Designing a minibinder for the sulfur carrier protein ThiS

The target is the sulfur carrier protein ThiS: MGFAGAGVAHNLQRFRCEPAISDNGRMNIQLNGEPRTLPASATLLDLLAAEQLLQRRVAVEVNGEIVSRSRHAEHVLAEGDVVEIVHALGGG

The starting binder is: MPPETRRYTIAVLRAVIAAPADQKAFERAMEKFGISSAVVRAFEEAGEYELARFFHELMFILSSESTEEDYRALKDEARRLLRELQ

In silico complex, binder last:
């Protein structure tokens, strides 16, 4: 094997799955293109509450897909999720 | 409008018209169409502003609490748009 000749302990931590729960009980997502830190295991509803959007008409996408209204409370966000929140056009 | 886009649009409009004005049933009826902001942007870029507005509203009905009036208005608009495309 060509790798045996390297003698390096070869990075034994090749690619780790990052858990949904971060090291310090926090996780990082992208929200509308900007980094956002949340408590680990936060749901989409938790995010909307933190952004003061529970009383606002919004459309929410996670990783390019709409999350339907009935699933907001059960959708647990994961480290590295890409969340887009779109506000309703001004009344119209 | 490309023929595939026209077929997709007609299929969505018909499904909106036919679906119950019940949140879970409506969400289920729309699952196969991949409604997203990308679809809205595609219509905007093509100059199809009425369709872009329709799909934008559809996104909000799927993602927000919606009233029977919201569903009725969406269905009325879907009927109008469908007539224009046929």

Every structure and binding effect described here is a computed prediction, and nothing has been measured.

How does predicted binding shift, if at all, with Y8D in the binder's first helix?

Result: It shifts upward. Neither tyrosine nor aspartate keeps a steady contact with ThiS here. Elsewhere, binder S63 gains a hydrogen bond to the backbone of target V67, so the benefit may be indirect. This variant becomes the reference, the best design so far, on which further changes are made and judged.

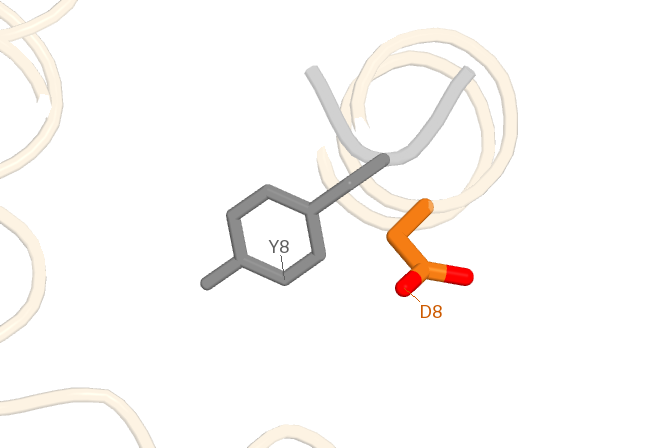
Binder change Y8D, with the old side chain gray and the new one orange; target residues, blue in these close-ups, are too distant to appear. Only one of the repeated predictions is pictured each time, with dashes for its possible hydrogen bonds; the discussion ignores those that don't recur across predictions.

Is the combined effect of K24D in helix 2 and F60W in helix 4 on predicted affinity enhancing, neutral or detrimental?

Result: Detrimental. In the reference, binder K24 rests against target S70, and binder F60 lies on a largely nonpolar target patch formed by R57, V58, A59, V86, H87 and A88. The variant cannot be placed reliably on ThiS, and this trial cannot divide the blame. Both changes are dropped.

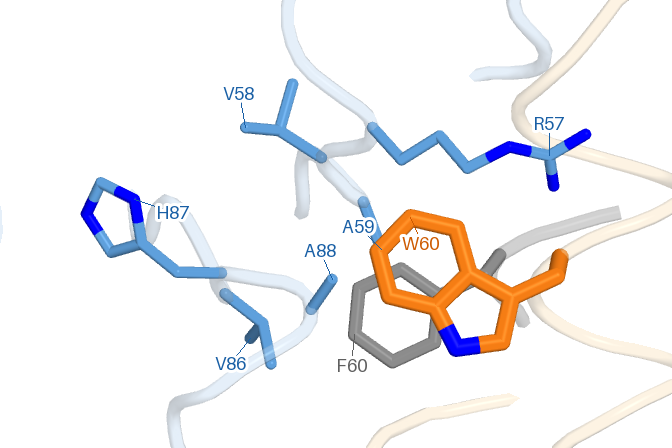
F60W beside target R57, V58, A59, V86, H87 and A88.

Is F60Y a neutral change as far as modelled binding goes?

Result: No, it's detrimental. Tyrosine covers the same patch as phenylalanine and adds a hydrogen bond to the backbone of target H87. However, binder S63 loses its bond to target V67, and binder S64 comes away from target R57. Accommodating the hydroxyl may unsettle these neighbors, so F60 stays.

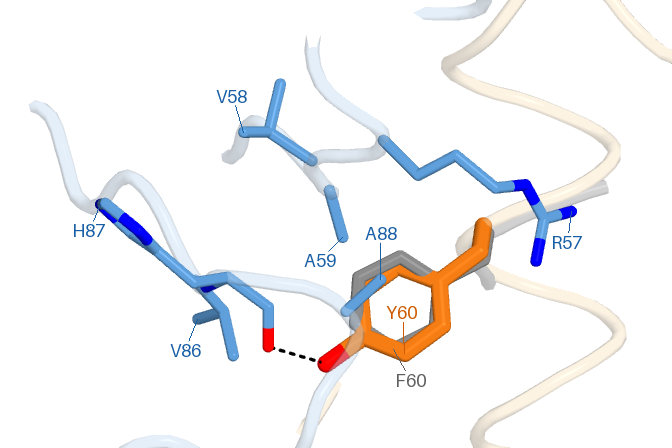
F60Y with target R57 to A59 and V86 to A88.

Which way, if either, does S63H in helix 4 move predicted binding?

Result: Sharply downward. The serine tucks against target A59 and hydrogen-bonds to the target backbone at V60 and V67. With histidine, no dependable bound arrangement emerges, probably because the ring is too large for a spot so close to the target's main chain. The reference stands.

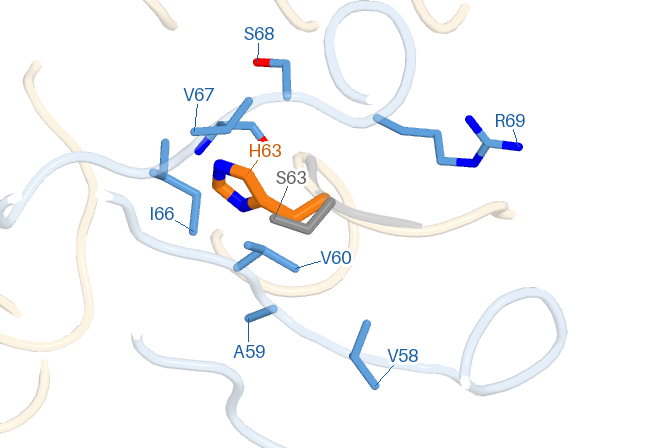
S63H laid onto the reference pose, near target V58 to V60 and I66 to R69.

How would you classify S36N, in the loop before helix 3, for predicted affinity: enhancing, neutral or detrimental?

Result: Detrimental. Serine only grazes target E61 and G64, whereas asparagine hydrogen-bonds to the G64 backbone. Meanwhile, binder K24 and E27 lose their packing against target S70, and E27 loses its bond to the backbone of target R69. These losses seem to outweigh the new bond, and S36 is kept.

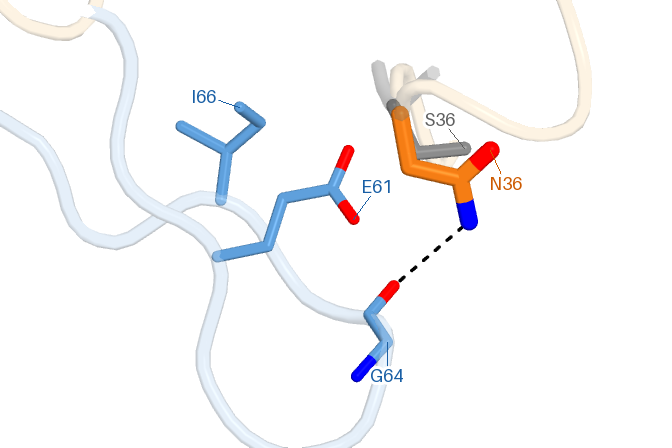
S36N near target E61, G64 and I66.

Are Q23Y in helix 2 and S37Y in helix 3, taken together, neutral for computed binding?

Result: No, they're strongly detrimental. Binder Q23 normally leans on target R69, while binder S37 hydrogen-bonds to target E61 through both backbone and side chain. The variant has no convincing placement on ThiS. Either bulky ring could be responsible, and neither is carried forward.

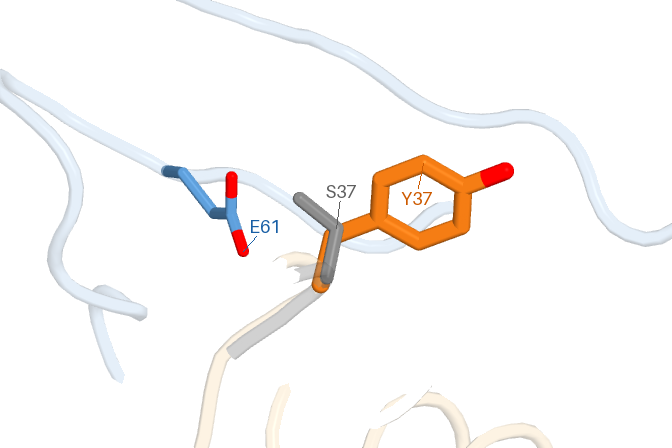
S37Y laid onto the reference pose, beside target E61.

Does predicted binding shift with D70Q in helix 5?

Result: It shifts far upward. Both side chains only brush target R57, but binder S66 gains a hydrogen bond to that arginine, and binder S63 gains one to target H72. The contacts at position 70 don't explain the gain, which may come from nearby residues settling better. D70Q joins Y8D in the reference.

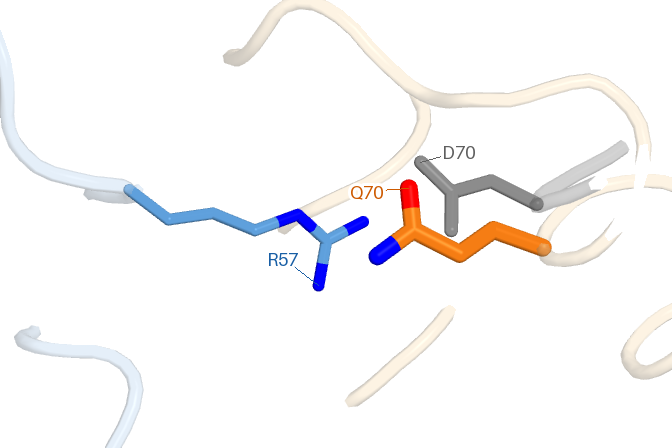
D70Q beside target R57.

Is pairing E31L in helix 2 with E57Q in helix 4 enhancing, neutral or detrimental for modelled affinity?

Result: Strongly detrimental. Binder E31 and E57 form salt bridges with target R71 and R57, respectively. Both replacements are uncharged, and the variant's position on ThiS becomes uncertain. Losing charge complementarity with this arginine-rich surface is a plausible cause, though neither change is isolated. Both glutamates stay.

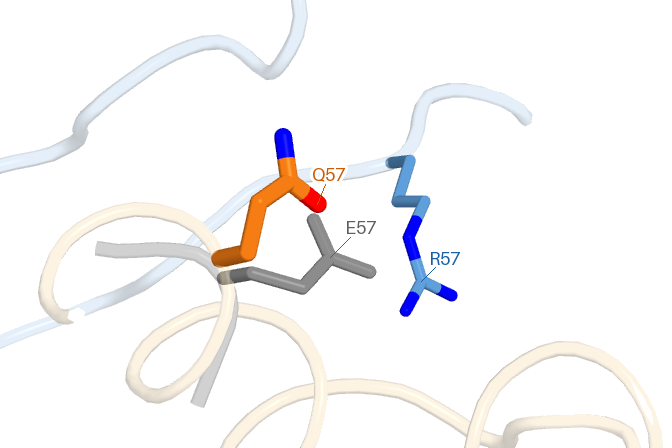
E57Q beside target R57.

Is the combination of E27Y in helix 2 and I61W in helix 4 neutral for predicted binding?

Result: No, it's highly detrimental. Binder E27 sits against target S68 and hydrogen-bonds to the target's S70 side chain and R69 and S70 backbone. Tyrosine instead contacts target I66, while binder residue 61 only skims target R57 in either form.

Binder H56 and M59 pick up contacts, but binder Q23 and L62 lose theirs with target R69, and binder S63 loses its bond to target V60. This suggests that the binder slides into a poorer position. Neither change is kept.

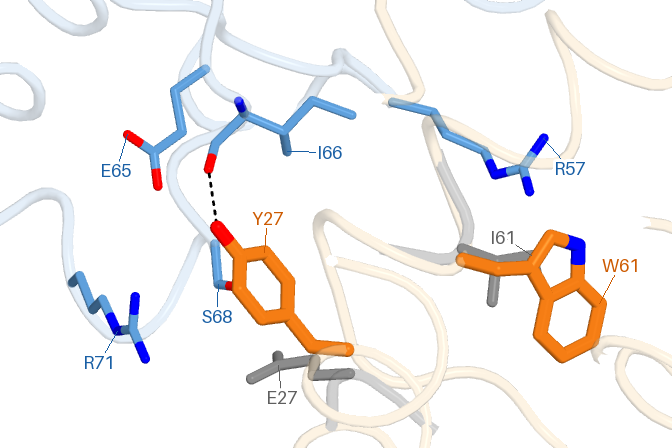
E27Y and I61W, with the old binder laid onto the new pose, near target R57, E65, I66, S68 and R71.

How does predicted binding respond to K24D alone?

Result: It shifts far downward. In the current reference, the lysine makes only glancing contact with target S70, as does its replacement. Binder E27 loses its bond to the backbone of target R69. An added negative charge a helical turn away might disturb E27, but the contacts hardly explain so large a drop. K24 stays.

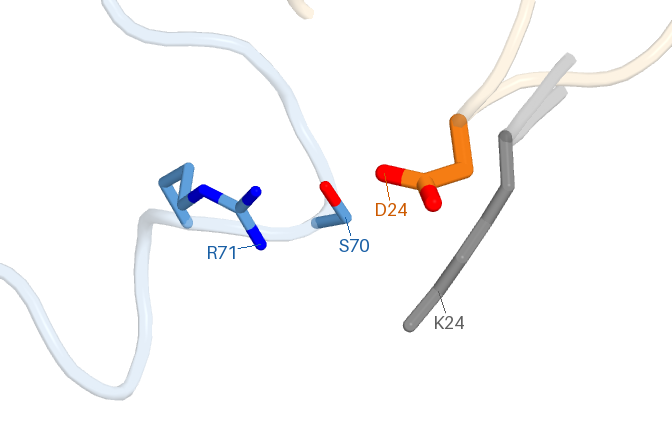
K24D near target S70 and R71.

Would you call F60I with S63G enhancing, neutral or detrimental for computed affinity?

Result: Strongly enhancing. Isoleucine reaches the same target residues as phenylalanine. Glycine gives up serine's packing and its hydrogen bonds to target V60, V67 and H72, leaving only light contact. Elsewhere, binder H56 gains a bond to the backbone of target H87 and rests on target L89, while binder M59 now meets target E61.

Smaller side chains may let helix 4 seat more snugly, although neither change can take the credit alone. Both enter the reference.

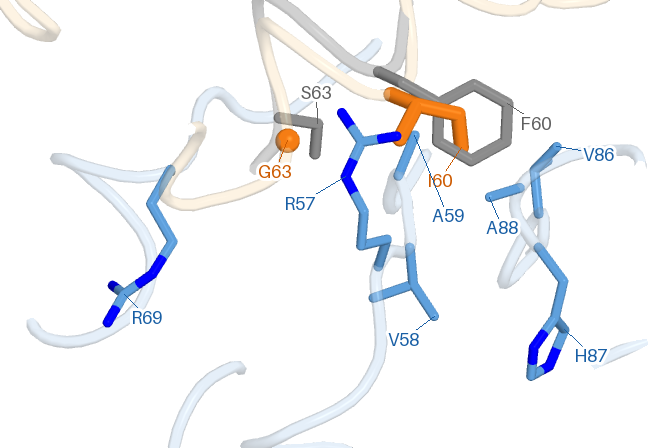
F60I and S63G with target R57 to A59, R69 and V86 to A88.

Is I60W neutral where predicted binding is concerned?

Result: No, it's severely detrimental. Isoleucine fits against the target patch around A59 and V86, whereas the tryptophan variant yields no trustworthy complex. Together with F60Y, this suggests limited room for anything larger than phenylalanine. I60 remains.

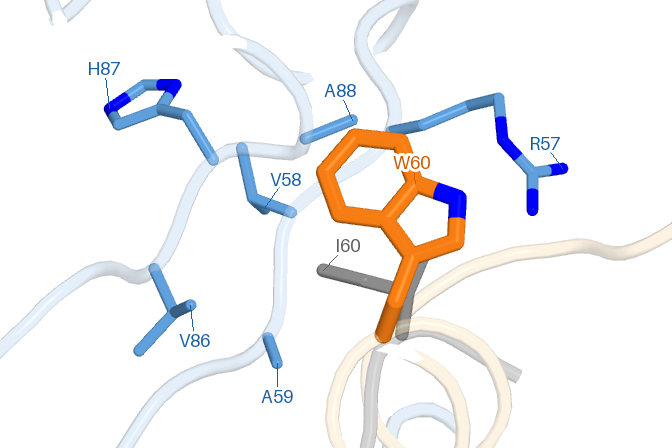
I60W beside target R57, V58, A59, V86, H87 and A88.

Where does modelled binding move, if anywhere, with G63S plus E65P in the loop after helix 4?

Result: Downward. Serine recovers its contact with target A59 and its bonds to the target backbone at V60 and V67. Proline still lies against target R69 but cannot form glutamate's salt bridge. Binder I60 also loses touch with target V86, and binder S66 loses its bond to target R57. The lost charge, a stiffer loop or the returning serine could each contribute. The reference is unchanged.

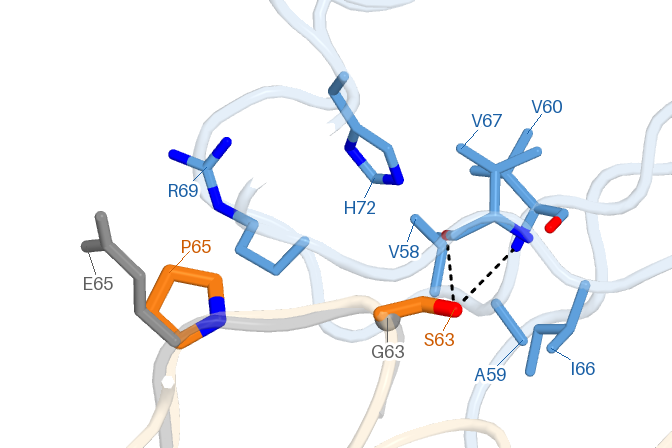
G63S and E65P among target residues including A59, V60, V67, R69 and H72.

Is the expected effect of E57D on affinity enhancing, neutral or detrimental?

Result: About neutral. The shorter aspartate keeps the charge but loses the salt bridge to target R57. Binder S64 and E65 make new contacts with that arginine, and binder H56 bonds to the backbone of target L89, which may compensate. The reference keeps E57.

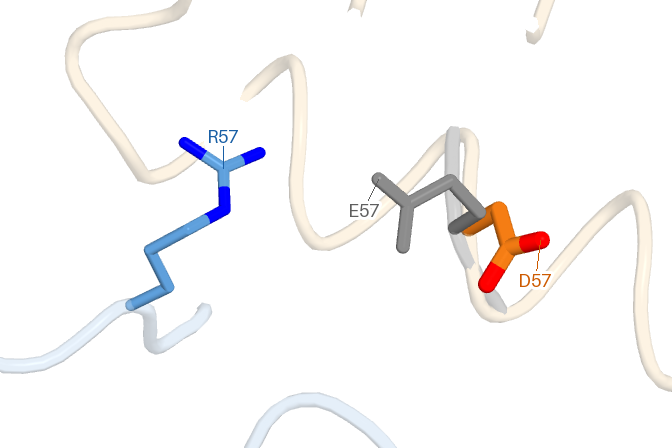
E57D beside target R57.

Is I61V a neutral change for predicted binding?

Result: Yes, roughly neutral. Isoleucine and valine both make only marginal contact with target R57, so trimming a carbon probably costs little packing. The change is not carried forward.

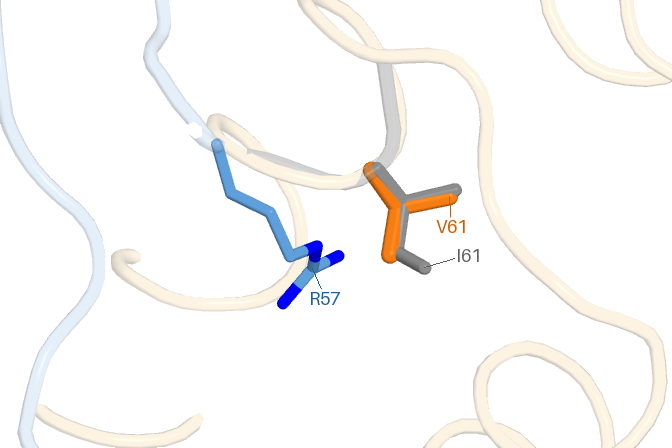
I61V beside target R57.

How does predicted binding shift, if at all, with Q70E?

Result: It doesn't shift appreciably. In this reference the glutamine rests against target R57, and glutamate keeps that contact while adding a salt bridge. The attraction may be offset by the cost of drawing charged groups out of water. Q70 stays.

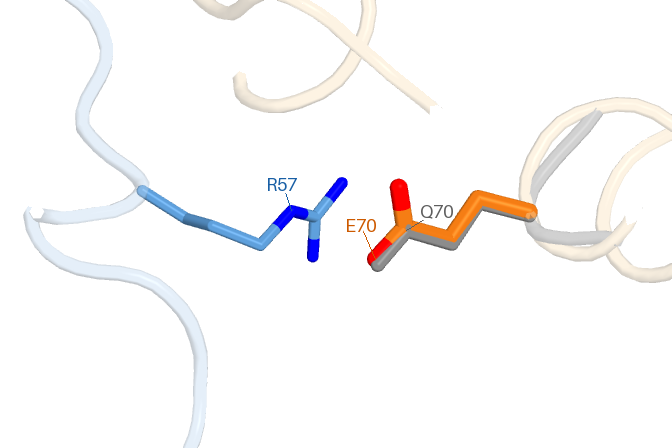
Q70E beside target R57, with the old binder laid onto the new pose.

The best design of the series carries Y8D, F60I, S63G and D70Q. It ranks far above the start in predicted binding, and its interface is modelled with confidence.

Its sequence is: MPPETRRDTIAVLRAVIAAPADQKAFERAMEKFGISSAVVRAFEEAGEYELARFFHELMIILGSESTEEQYRALKDEARRLLRELQ

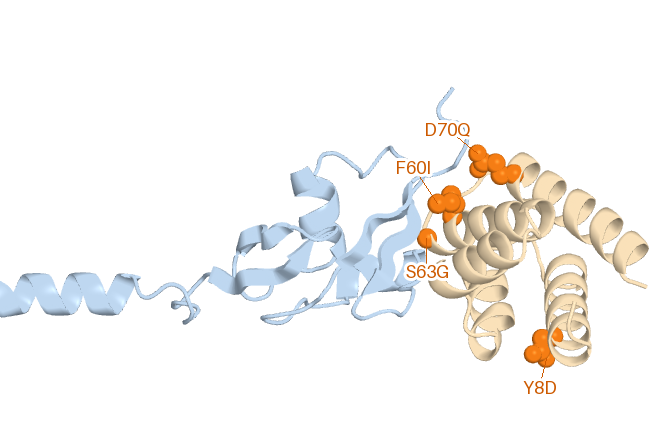
The whole final complex, with ThiS pale blue, the binder pale orange and the side chains that differ from the start as orange spheres.

The predictions favor a binder that lays helix 4 against the ThiS surface around A59 and V86. A compact hydrophobic residue at binder position 60 with minimal bulk at 63 does best, here isoleucine paired with glycine. Binder H56, M59 and L62 extend the packing, and L62 also bonds backbone to backbone with target R69.

Around this center, the models favor polar partners: binder E27 for target S68 to S70, a small S37 for target E61, and binder glutamates 31, 57 and 65 for target R71, R57 and R69, respectively. Aspartate serves about as well at binder position 57. They also prefer a binder with lysine at 24, serine at 36, glutamine or glutamate at 70 and, away from the interface, aspartate at 8.

They argue against tyrosine or tryptophan at binder position 60, histidine at 63 and aspartate at 24. With less certainty, because these changes come in pairs, they also disfavor tyrosine at 23, 27 or 37 and removing the charges that face the target's arginines. An extra hydrogen bond or salt bridge does not guarantee better predicted binding, so weigh each against what the rest of the interface gives up.